# A minibinder against the DNA polymerase III beta subunit

The binder covered a patch of the bacterial DNA polymerase III beta subunit where an exposed strand runs beside a helix, with charged side chains around a small hydrophobic surface. All structures and outcomes here were computed, with each effect resting on a prediction of the interface and none on a measurement.

Target sequence: MVNGQITFETESHFLSTRLISGEYPQYQTLFPKDYSHLASFKRDEVVGAIERVAVMSDDRTHLIKLHFEADMVQISANTPDVGRAQEEVSIGLEGETIDVAVNVRYLTDVLQRLGVDEVKLEMTGPLKPLIIKGIGDENYKYLLMPVQAK

Starting binder sequence: GPEDKYRVIYKVRVKDADGNPISLVIATDEDDDSALAVLNRNGRKTTFYFDNKKSIKKLIKALELLLRRR

Folding the sequences together gives this model.
């Protein structure tokens, strides 16, 4: 792609795109138009929890699991023959509970690139793209593909 | 249940670089060499389950991350 930041990879890899002033309308077909789940959270609280839990993420997969329910997310990781870790973080959730698994490197990279304190994460299903936006930064949104944990 | 097999071997309360309280409880199971650690930072709990006691060194890395963050 030429202008803006657009990366396309397989479903098990990070996929990101950046809209600048809405000048790339042809990219809108890659983004879900609606969501059925919306998580709202403080970026640094979730990044901190991810970093602590990711100590137990498997170096082969870099997988973490996110279990969203009512007003919290449980973040967990597992490495066979070593152990597992978990931490719960208070968040806002619109919609029913949902479980997603993601590459921790890609999620952390997206969250750290957001220049704001608060984040919206939009989801339509456990194997559907995650849309990540900074609250108050309407010009950028990132698409992150979940991975299948099993 | 599974938690019944753990016996607490260590409890400590310390402070991070900003003075916030941190408590750490470490429990082990002598029969299968597994361990459990609960790190509580101002009410925020991170739970680590170790398949063997040698894996406890990953807890050291988690504590280092707490010292970098506030």
């Amino acid at each position: 792609m030429v202008n803006g930041q657009i990366t396309f990879e397989t479903e098990s890899h990070f996929l990101s795109t950046r809209l600048i002033s809405g000048e790339y309308p042809q990219y809108q077909t890659l983004f879900p138009k609606d969501y059925s789940h919306l998580a709202s959270f403080k970026r640094d609280e979730v990044v901190g929890a991810i970093e602590r839990v990711a100590v137990m993420s498997d170096d082969r997969t870099h997988l973490i699991k996110l279990h969203f329910e009512a007003d919290m997310v449980q973040i967990s990781a597992n490495t066979p023959d070593v152990g597992r870790a978990q931490e719960e973080v208070s968040i806002g959730l619109e919609g029913e509970t949902i479980d997603v698994a993601v590459n921790v490197r890609y999620l952390t990279d997206v969250l750290q690139r957001l220049g704001v304190d608060e984040v919206k994460l939009e989801m339509t299903g456990p194997l559907k793209p995650l849309i990540i936006k900074g609250i108050g930064d309407e010009n950028y949104k990132y698409l992150l593909m979940p991975v299948q944990a099993k | 249940g599974p938690e019944d097999k753990y016996r607490v071997i260590y409890k400590v309360r310390v402070k991070d670089a900003d003075g916030n309280p941190i408590s750490l409880v470490i429990a082990t199971d002598e029969d299968d060499d597994s361990a459990l650690a609960v790190l509580n930072r101002n009410g925020r709990k991170t739970t680590f389950y170790f398949d063997n006691k040698k894996s406890i060194k990953k807890l050291i890395k988690a504590l280092e991350l707490l010292l970098r963050r506030r």

Target residues are labelled as such below, and all others belong to the binder. At the start, the binder's fourth strand paired with target Arg84 and Gln86, while its helix lay over target Glu51, Arg52, Val55 and Met56. Each step edited the reference, meaning the best design up to that point.

## Arginine in place of Thr47, tyrosine in place of Phe48

Thr47 paired its backbone with target Gln86, and Phe48 rested on target Met56 and Ala85. The variant's affinity probably stayed level with the reference, which was retained. Arg47 preserved the pairing, while Tyr48 added contact with target Val55 and a hydrogen bond to the target Arg52 backbone. Asp51 lost hold of target Asp81, possibly offsetting those gains.

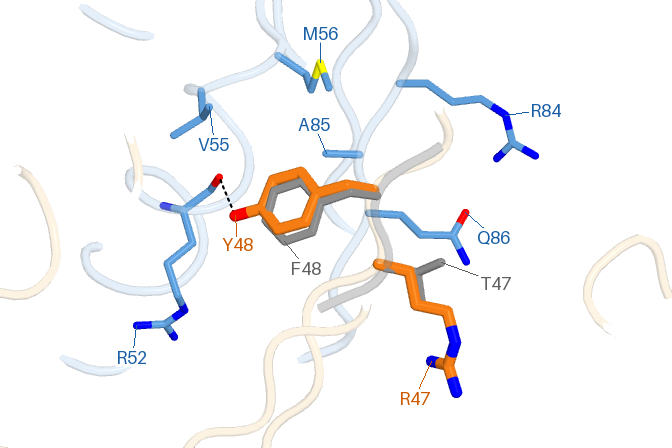
Tyr48 and Arg47 by target Arg52, Val55, Met56 and Arg84 to Gln86, with old side chains gray, new ones orange and the target blue. Throughout, dashed lines are the polar contacts of just the one model drawn; only those that persist from model to model count as bonds in the text.

## Isoleucine in place of Thr47, tyrosine in place of Lys58

Thr47 was part of the strand pairing. Lys58, on the helix, touched target Val55, Met56 and Val82 and hydrogen-bonded to the Val55 backbone. Benchmarked against the reference, the variant ranked lower for predicted binding. Ile47 still paired, but Tyr58 gave up target Val55 and Asn52 lost its bond to target Asp81, which may explain the drop.

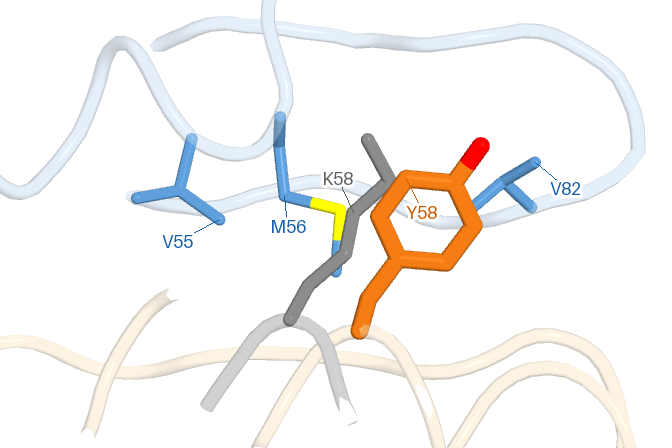
Tyrosine in place of Lys58, with target Val55, Met56 and Val82.

## Tyrosine in place of Phe48, leucine in place of Phe50

Both phenylalanines lay against target Met56. Once these edits were introduced, the modelled interaction strengthened, and the variant became the reference. Tyr48 again bonded to the target Arg52 backbone, Leu50 only grazed the surface, and Thr46 gained a hydrogen bond to target Arg52. Tyr48 had brought no net gain alongside Arg47, so the smaller leucine may have helped it settle.

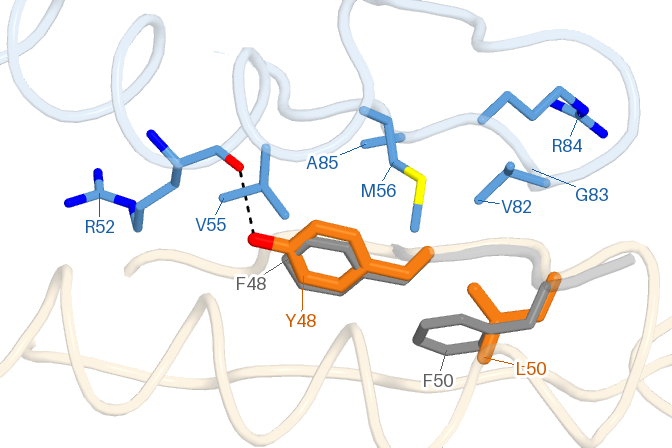
Tyr48 and Leu50 among target Arg52, Val55, Met56 and Val82 to Ala85.

## Histidine in place of Thr46, glutamine in place of Tyr49, aspartate in place of Leu66

Thr46 hydrogen-bonded to target Arg52 and Glu87, Tyr49 lay along target Arg84 and Gln86, and Leu66 leaned on target Glu51 and Arg52. Against the target, this variant was predicted to perform far worse than the reference. No reliable pose emerged, so the loss could not be traced to any one edit.

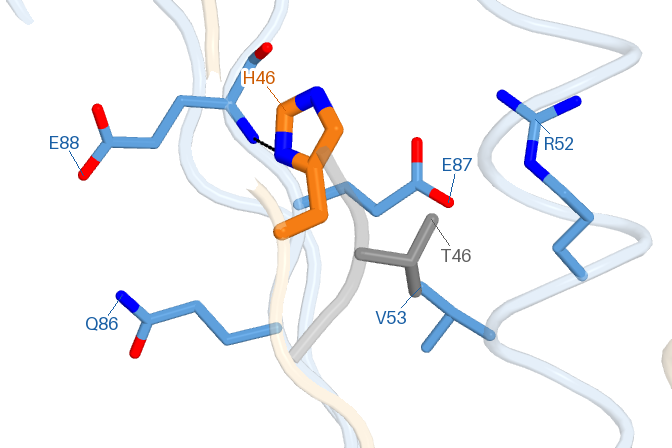
Histidine in place of Thr46, near target Arg52, Gln86 and Glu87.

## Glutamine in place of Thr47, isoleucine in place of Leu50, methionine in place of Leu63

Thr47 paired with target Gln86, while the leucines brushed the hydrophobic patch. The variant's affinity probably matched that of the reference, which stayed. Gln47 added a hydrogen bond to target Gln86, Ile50 remained peripheral, and Met63 reached target Val55. Thr46 lost its bond to target Arg52, so gains and losses may have cancelled.

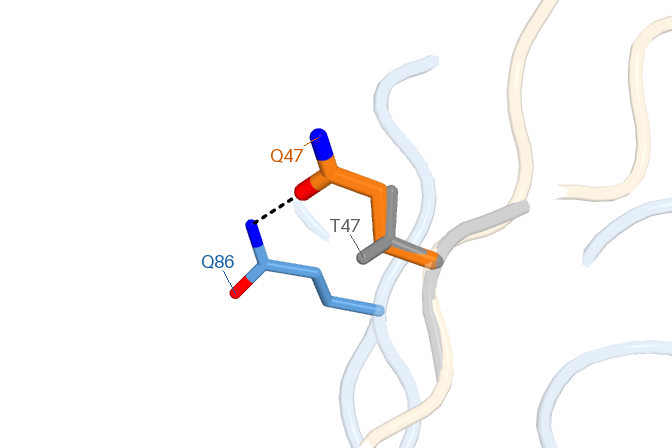
Glutamine in place of Thr47, beside target Gln86.

## Aspartate in place of Asn52, arginine in place of Leu66

Asn52, in a loop, hydrogen-bonded to the target Asp81 backbone, and Leu66 covered target Glu51 and Arg52. The variant ranked far below the reference for predicted binding. Asp52 lost the bond, while Arg66 moved to target Val55 and the Glu51 backbone. Each edit put a charge near a like charge on the target, a plausible cause.

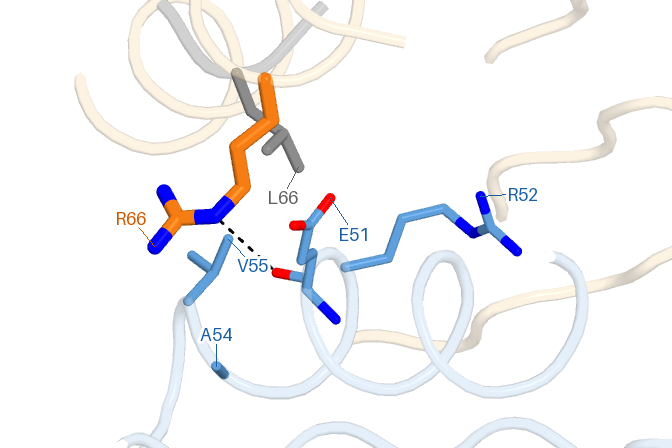
Arginine in place of Leu66, with target Glu51, Arg52, Ala54 and Val55.

## Serine in place of Leu59, glycine in place of Ala62

Both helix residues skimmed target Val55, and Leu59 also brushed target Met56. With these edits, the computed interaction weakened. Ser59 retained only a faint touch on target Met56, and Gly62 made no steady contact. The smaller residues probably left the patch less covered, and glycine may also have loosened the helix.

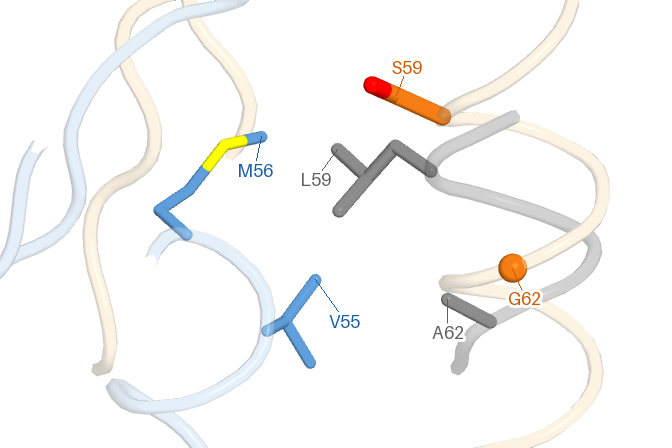
Serine in place of Leu59 and glycine in place of Ala62, facing target Val55 and Met56.

## Valine in place of Asn40, alanine in place of Ser55

Asn40, on the third strand, had no steady target contact, and Ser55 only grazed target Val82. The variant was predicted to perform on par with the reference and was not adopted. The replacements stayed just as peripheral, suggesting that little depended on these side chains.

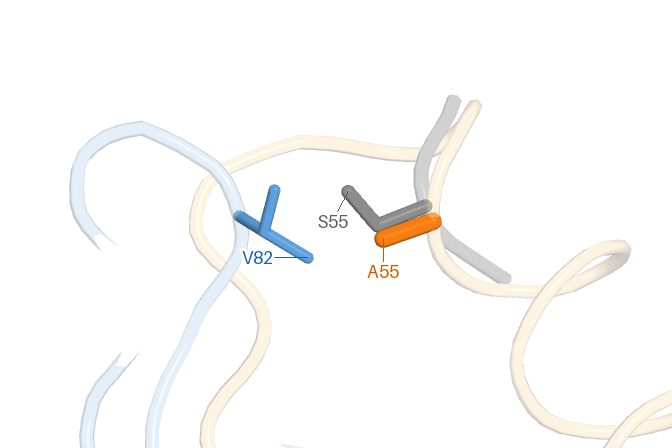
Alanine in place of Ser55, near target Val82.

## Valine in place of Leu39, phenylalanine in place of Tyr49

Leu39 touched target Arg52 from the third strand, and Tyr49 lay over target Arg84 and Gln86. The variant's affinity probably sank below the reference. Phe49 reproduced the tyrosine's contacts, but Val39 fell short of target Arg52, and Thr46 lost its bond to that arginine. Poorer contact there was the likelier cause, though the missing hydroxyl could not be ruled out.

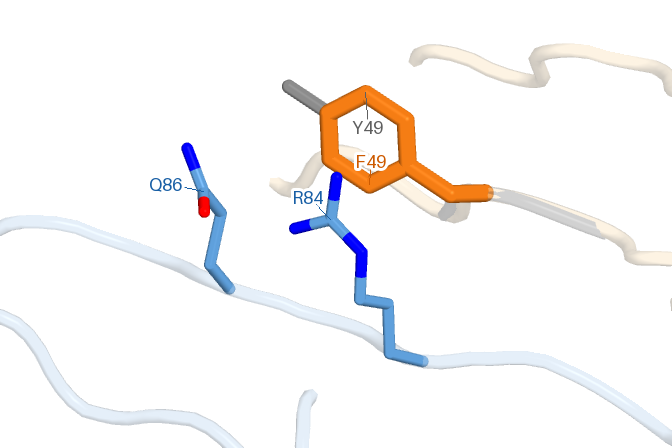
Phenylalanine in place of Tyr49, over target Arg84 and Gln86.

## Proline in place of Thr46, tryptophan in place of Tyr48

Thr46 bridged target Arg52 and Glu87, and Tyr48 sat against target Val55, Met56 and Ala85. Benchmarked against the reference, the variant ranked far lower for predicted binding, and its placement was uncertain. Proline lacks threonine's hydroxyl and can distort a strand, while tryptophan may have been too bulky.

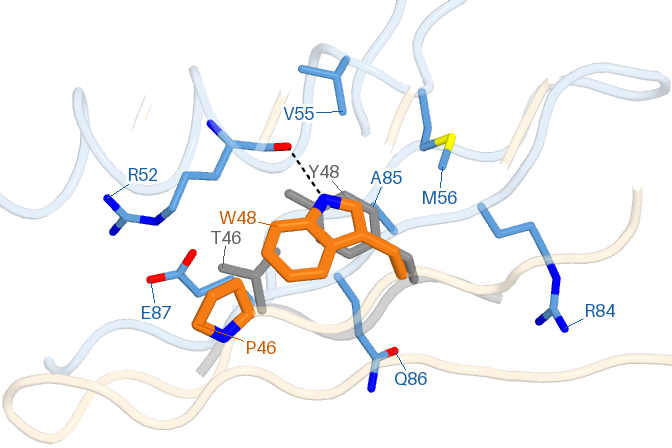
Tryptophan in place of Tyr48 and proline in place of Thr46, with target Arg52, Val55, Met56 and Arg84 to Glu87.

## Isoleucine in place of Pro2, proline in place of Lys45, arginine in place of Thr47

Pro2 made no steady contact, Lys45 brushed target Gln86 and Glu87, and Thr47 paired with target Gln86. Once the edits were introduced, the modelled interaction strengthened, and all were carried into a new reference. Their own contacts were unchanged, but Arg41 now lay against target Arg52 and formed a salt bridge with target Glu87. A subtle reshaping of the strands may have helped, though no edit could be credited alone.

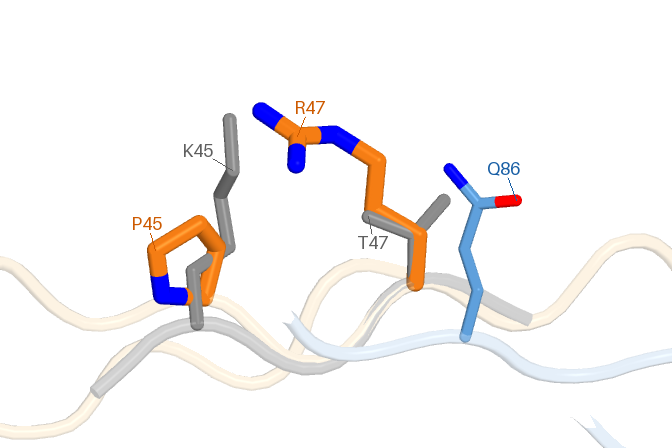
Arginine in place of Thr47 and proline in place of Lys45, with target Gln86.

## Serine in place of Thr46, methionine in place of Asp51

Thr46 hydrogen-bonded to target Glu87. Asp51, just past the strand, touched target Asp81 and bonded to the target Val82 backbone. The variant was predicted to perform far worse than the reference and could not be placed reliably. Serine lacks threonine's methyl group and methionine lacks aspartate's polar tip, so both ends of the pairing may have loosened.

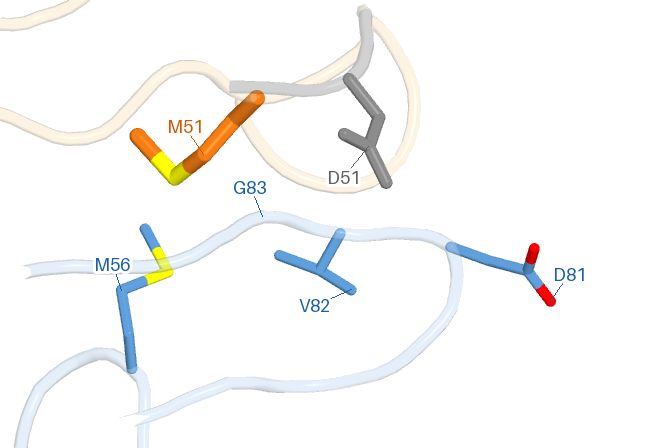
Methionine in place of Asp51, laid onto the earlier pose by target Met56, Asp81, Val82 and Gly83.

## Glutamine in place of Arg41, isoleucine in place of Arg47

Arg41 met target Arg52 and Glu87, while Arg47 paired with target Gln86. The variant's affinity probably fell far below the reference, with no trustworthy pose to inspect. Neutral glutamine could not keep the salt bridge, but isoleucine at position 47 had also been part of an earlier loss, so either might have contributed.

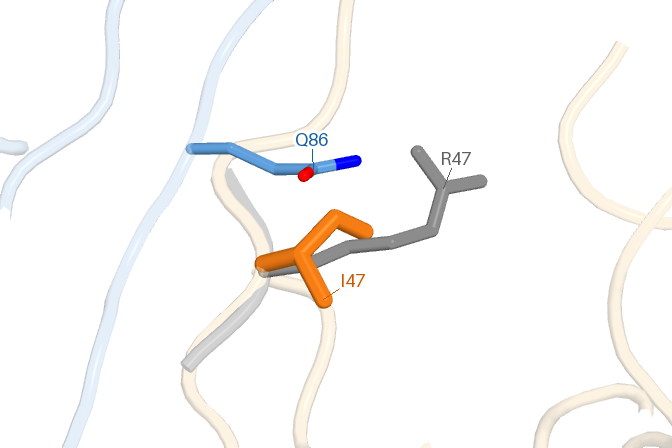
Isoleucine in place of Arg47, beside target Gln86.

## Tyrosine in place of Leu39, tyrosine in place of Leu66

Leu39 now only grazed target Arg52, while Leu66 rested on that residue and target Glu51. The variant ranked far lower than the reference for predicted binding. Its pose was unresolved, but the larger rings may have crowded target Arg52.

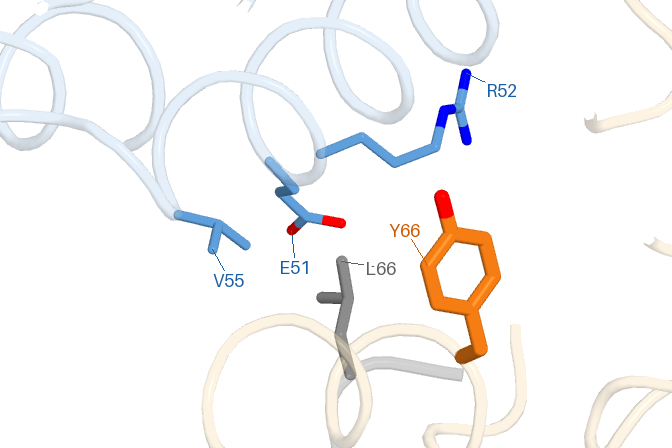
Tyrosine in place of Leu66, laid onto the earlier pose by target Glu51, Arg52 and Val55.

## Lysine in place of Ala62, arginine in place of Glu64

On the helix, Ala62 skimmed target Val55 and Glu64 had no steady contact. With these edits, the computed interaction strengthened, making this variant the reference. Lys62 lay against target Val55, Tyr48 gained contact with target Arg52, and Arg64 stayed clear of the target. Lysine's long hydrocarbon stem probably covered the valine better, although the charge reversal at position 64 could also have mattered.

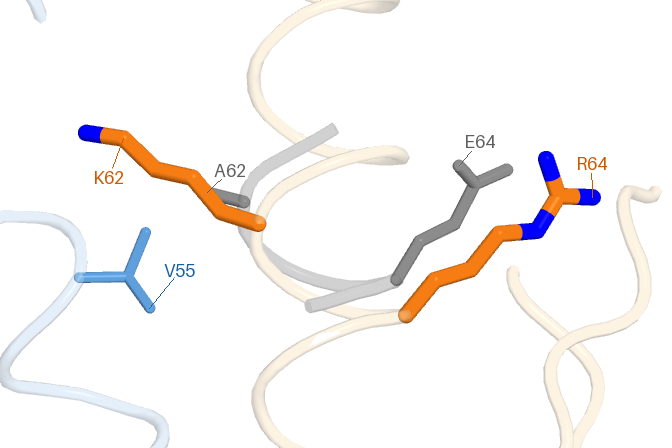
Lysine in place of Ala62 and arginine in place of Glu64, with target Val55.

## Histidine in place of Arg44, arginine in place of Lys61

Arg44 lightly touched target Glu45, and Lys61 no longer made steady contact. The variant was predicted to perform worse than the reference. His44 brushed target Glu87 instead, and Arg61 stayed uninvolved. Arg41 lost its close contact with target Arg52 while Leu39 and Thr46 gained contacts there, leaving no clear explanation.

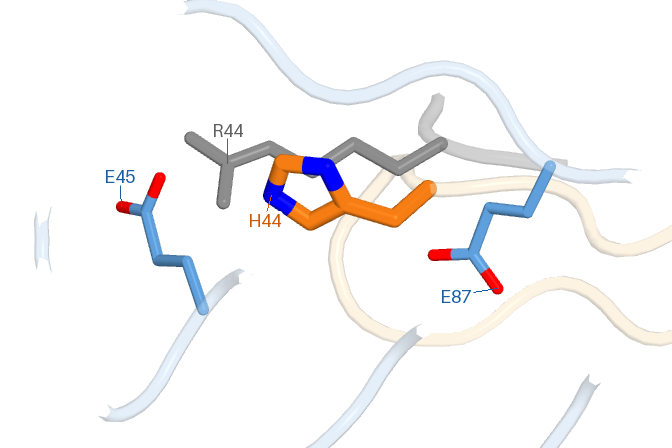
Histidine in place of Arg44, with target Glu45 and Glu87.

## Glutamate in place of Arg41, histidine in place of Arg44

Arg41 lay against target Arg52 despite their like charges, and Arg44 brushed target Glu45. The variant's affinity probably sank far below the reference. Neither new residue held a contact, and the binder shifted, with Arg47 displacing Thr46 at target Glu87. Repulsion between Glu41 and that target glutamate was a possible cause.

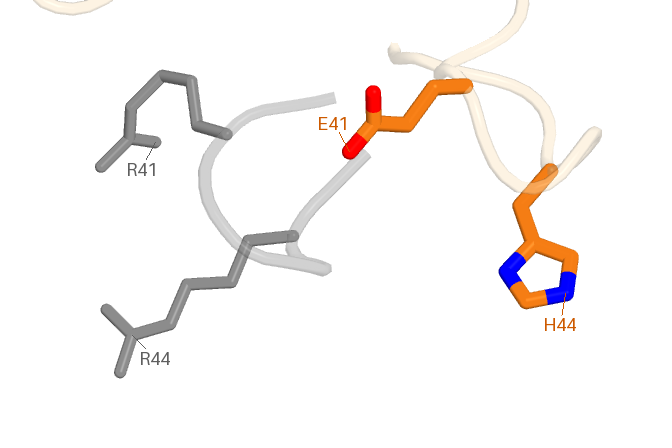
Glutamate in place of Arg41 and histidine in place of Arg44, with the old binder laid onto the new pose and no target residue close enough to draw.

## Arginine in place of Thr28, glutamate in place of Arg41, alanine in place of Arg68

Of these residues, only Arg41 touched the target, at Arg52. Benchmarked against the reference, the variant ranked far lower for predicted binding. The pose shifted again, and Thr46 again lost target Glu87. Glu41 was the only edit shared with the previous step, making it the likely cause.

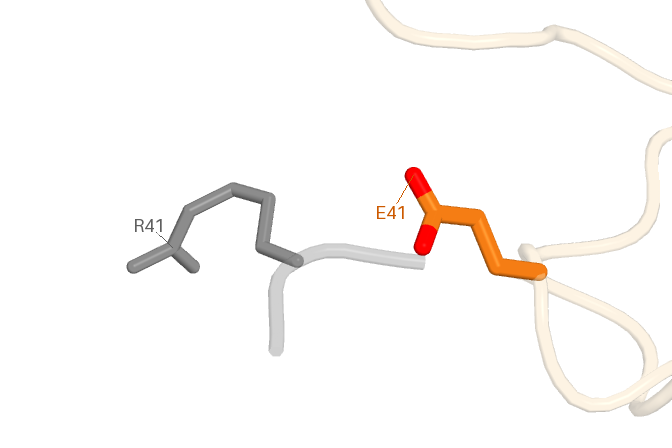
Glutamate in place of Arg41, with the old binder laid onto the new pose and no target residue in range.

## Glutamate in place of Arg47, methionine in place of Leu59, methionine in place of Leu63

Arg47 paired with target Gln86, and both leucines skimmed target Val55. Once these edits were introduced, the modelled interaction weakened greatly. Glu47 added a hydrogen bond to target Gln86, but neither methionine reached target Val55, Leu50 lost target Met56, and Leu66 lost target Glu51. Met63 had been tolerated earlier, so the negative charge or Met59 seemed more suspect.

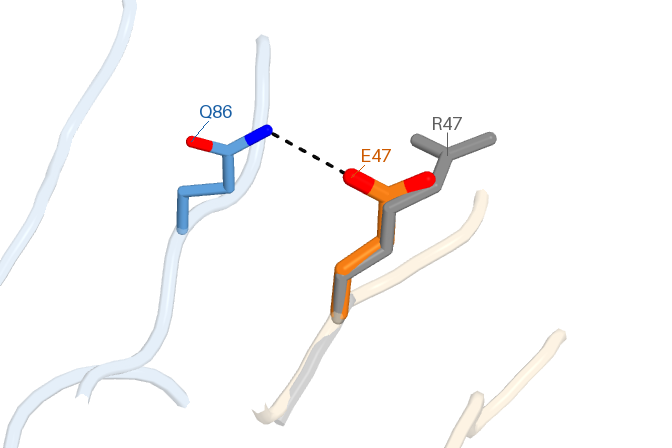
Glutamate in place of Arg47, beside target Gln86.

## The best design and what the target favored

The best design was the reference that introduced Lys62 and Arg64, and it also carried Ile2, Pro45, Arg47, Tyr48 and Leu50. It ranked far above the start for predicted binding, with a confidently modelled interface.

Final binder sequence: GIEDKYRVIYKVRVKDADGNPISLVIATDEDDDSALAVLNRNGRPTRYYLDNKKSIKKLIKKLRLLLRRR

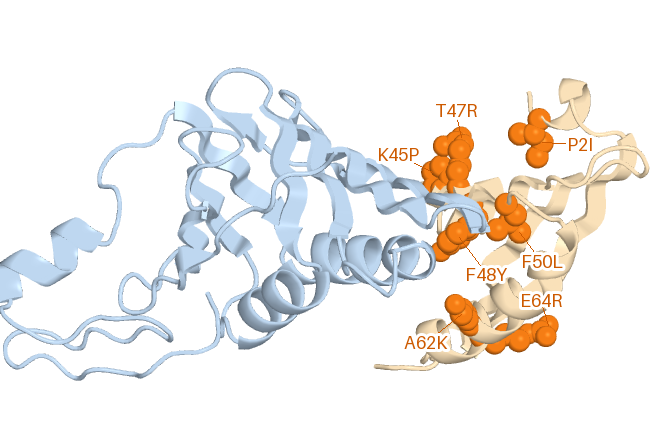
The final complex, with the target pale blue, the binder pale orange and side chains that differ from the start as orange spheres.

The predictions favored a strand pairing with target Gln86, Arg84 and Val82 through the backbones of Arg47, Tyr49 and Asp51. Along it, they favored threonine at position 46 to bond with target Glu87, and tyrosine at 48 to cover target Val55, Met56 and Ala85 while bonding to the target Arg52 backbone. A medium aliphatic residue at 50 suited target Met56. Around the strand, the preferred arrangement set Arg41 against target Arg52, the stem of Lys62 on target Val55, and Leu66 over target Glu51 and Arg52.

Because edits came in groups, these preferences remained inferences. The clearest thing to avoid was glutamate at position 41. The predictions also disfavored variants that replaced Thr46, put a charged or aromatic residue at 66, made 47 or 52 acidic, or shrank the helix residues facing target Val55.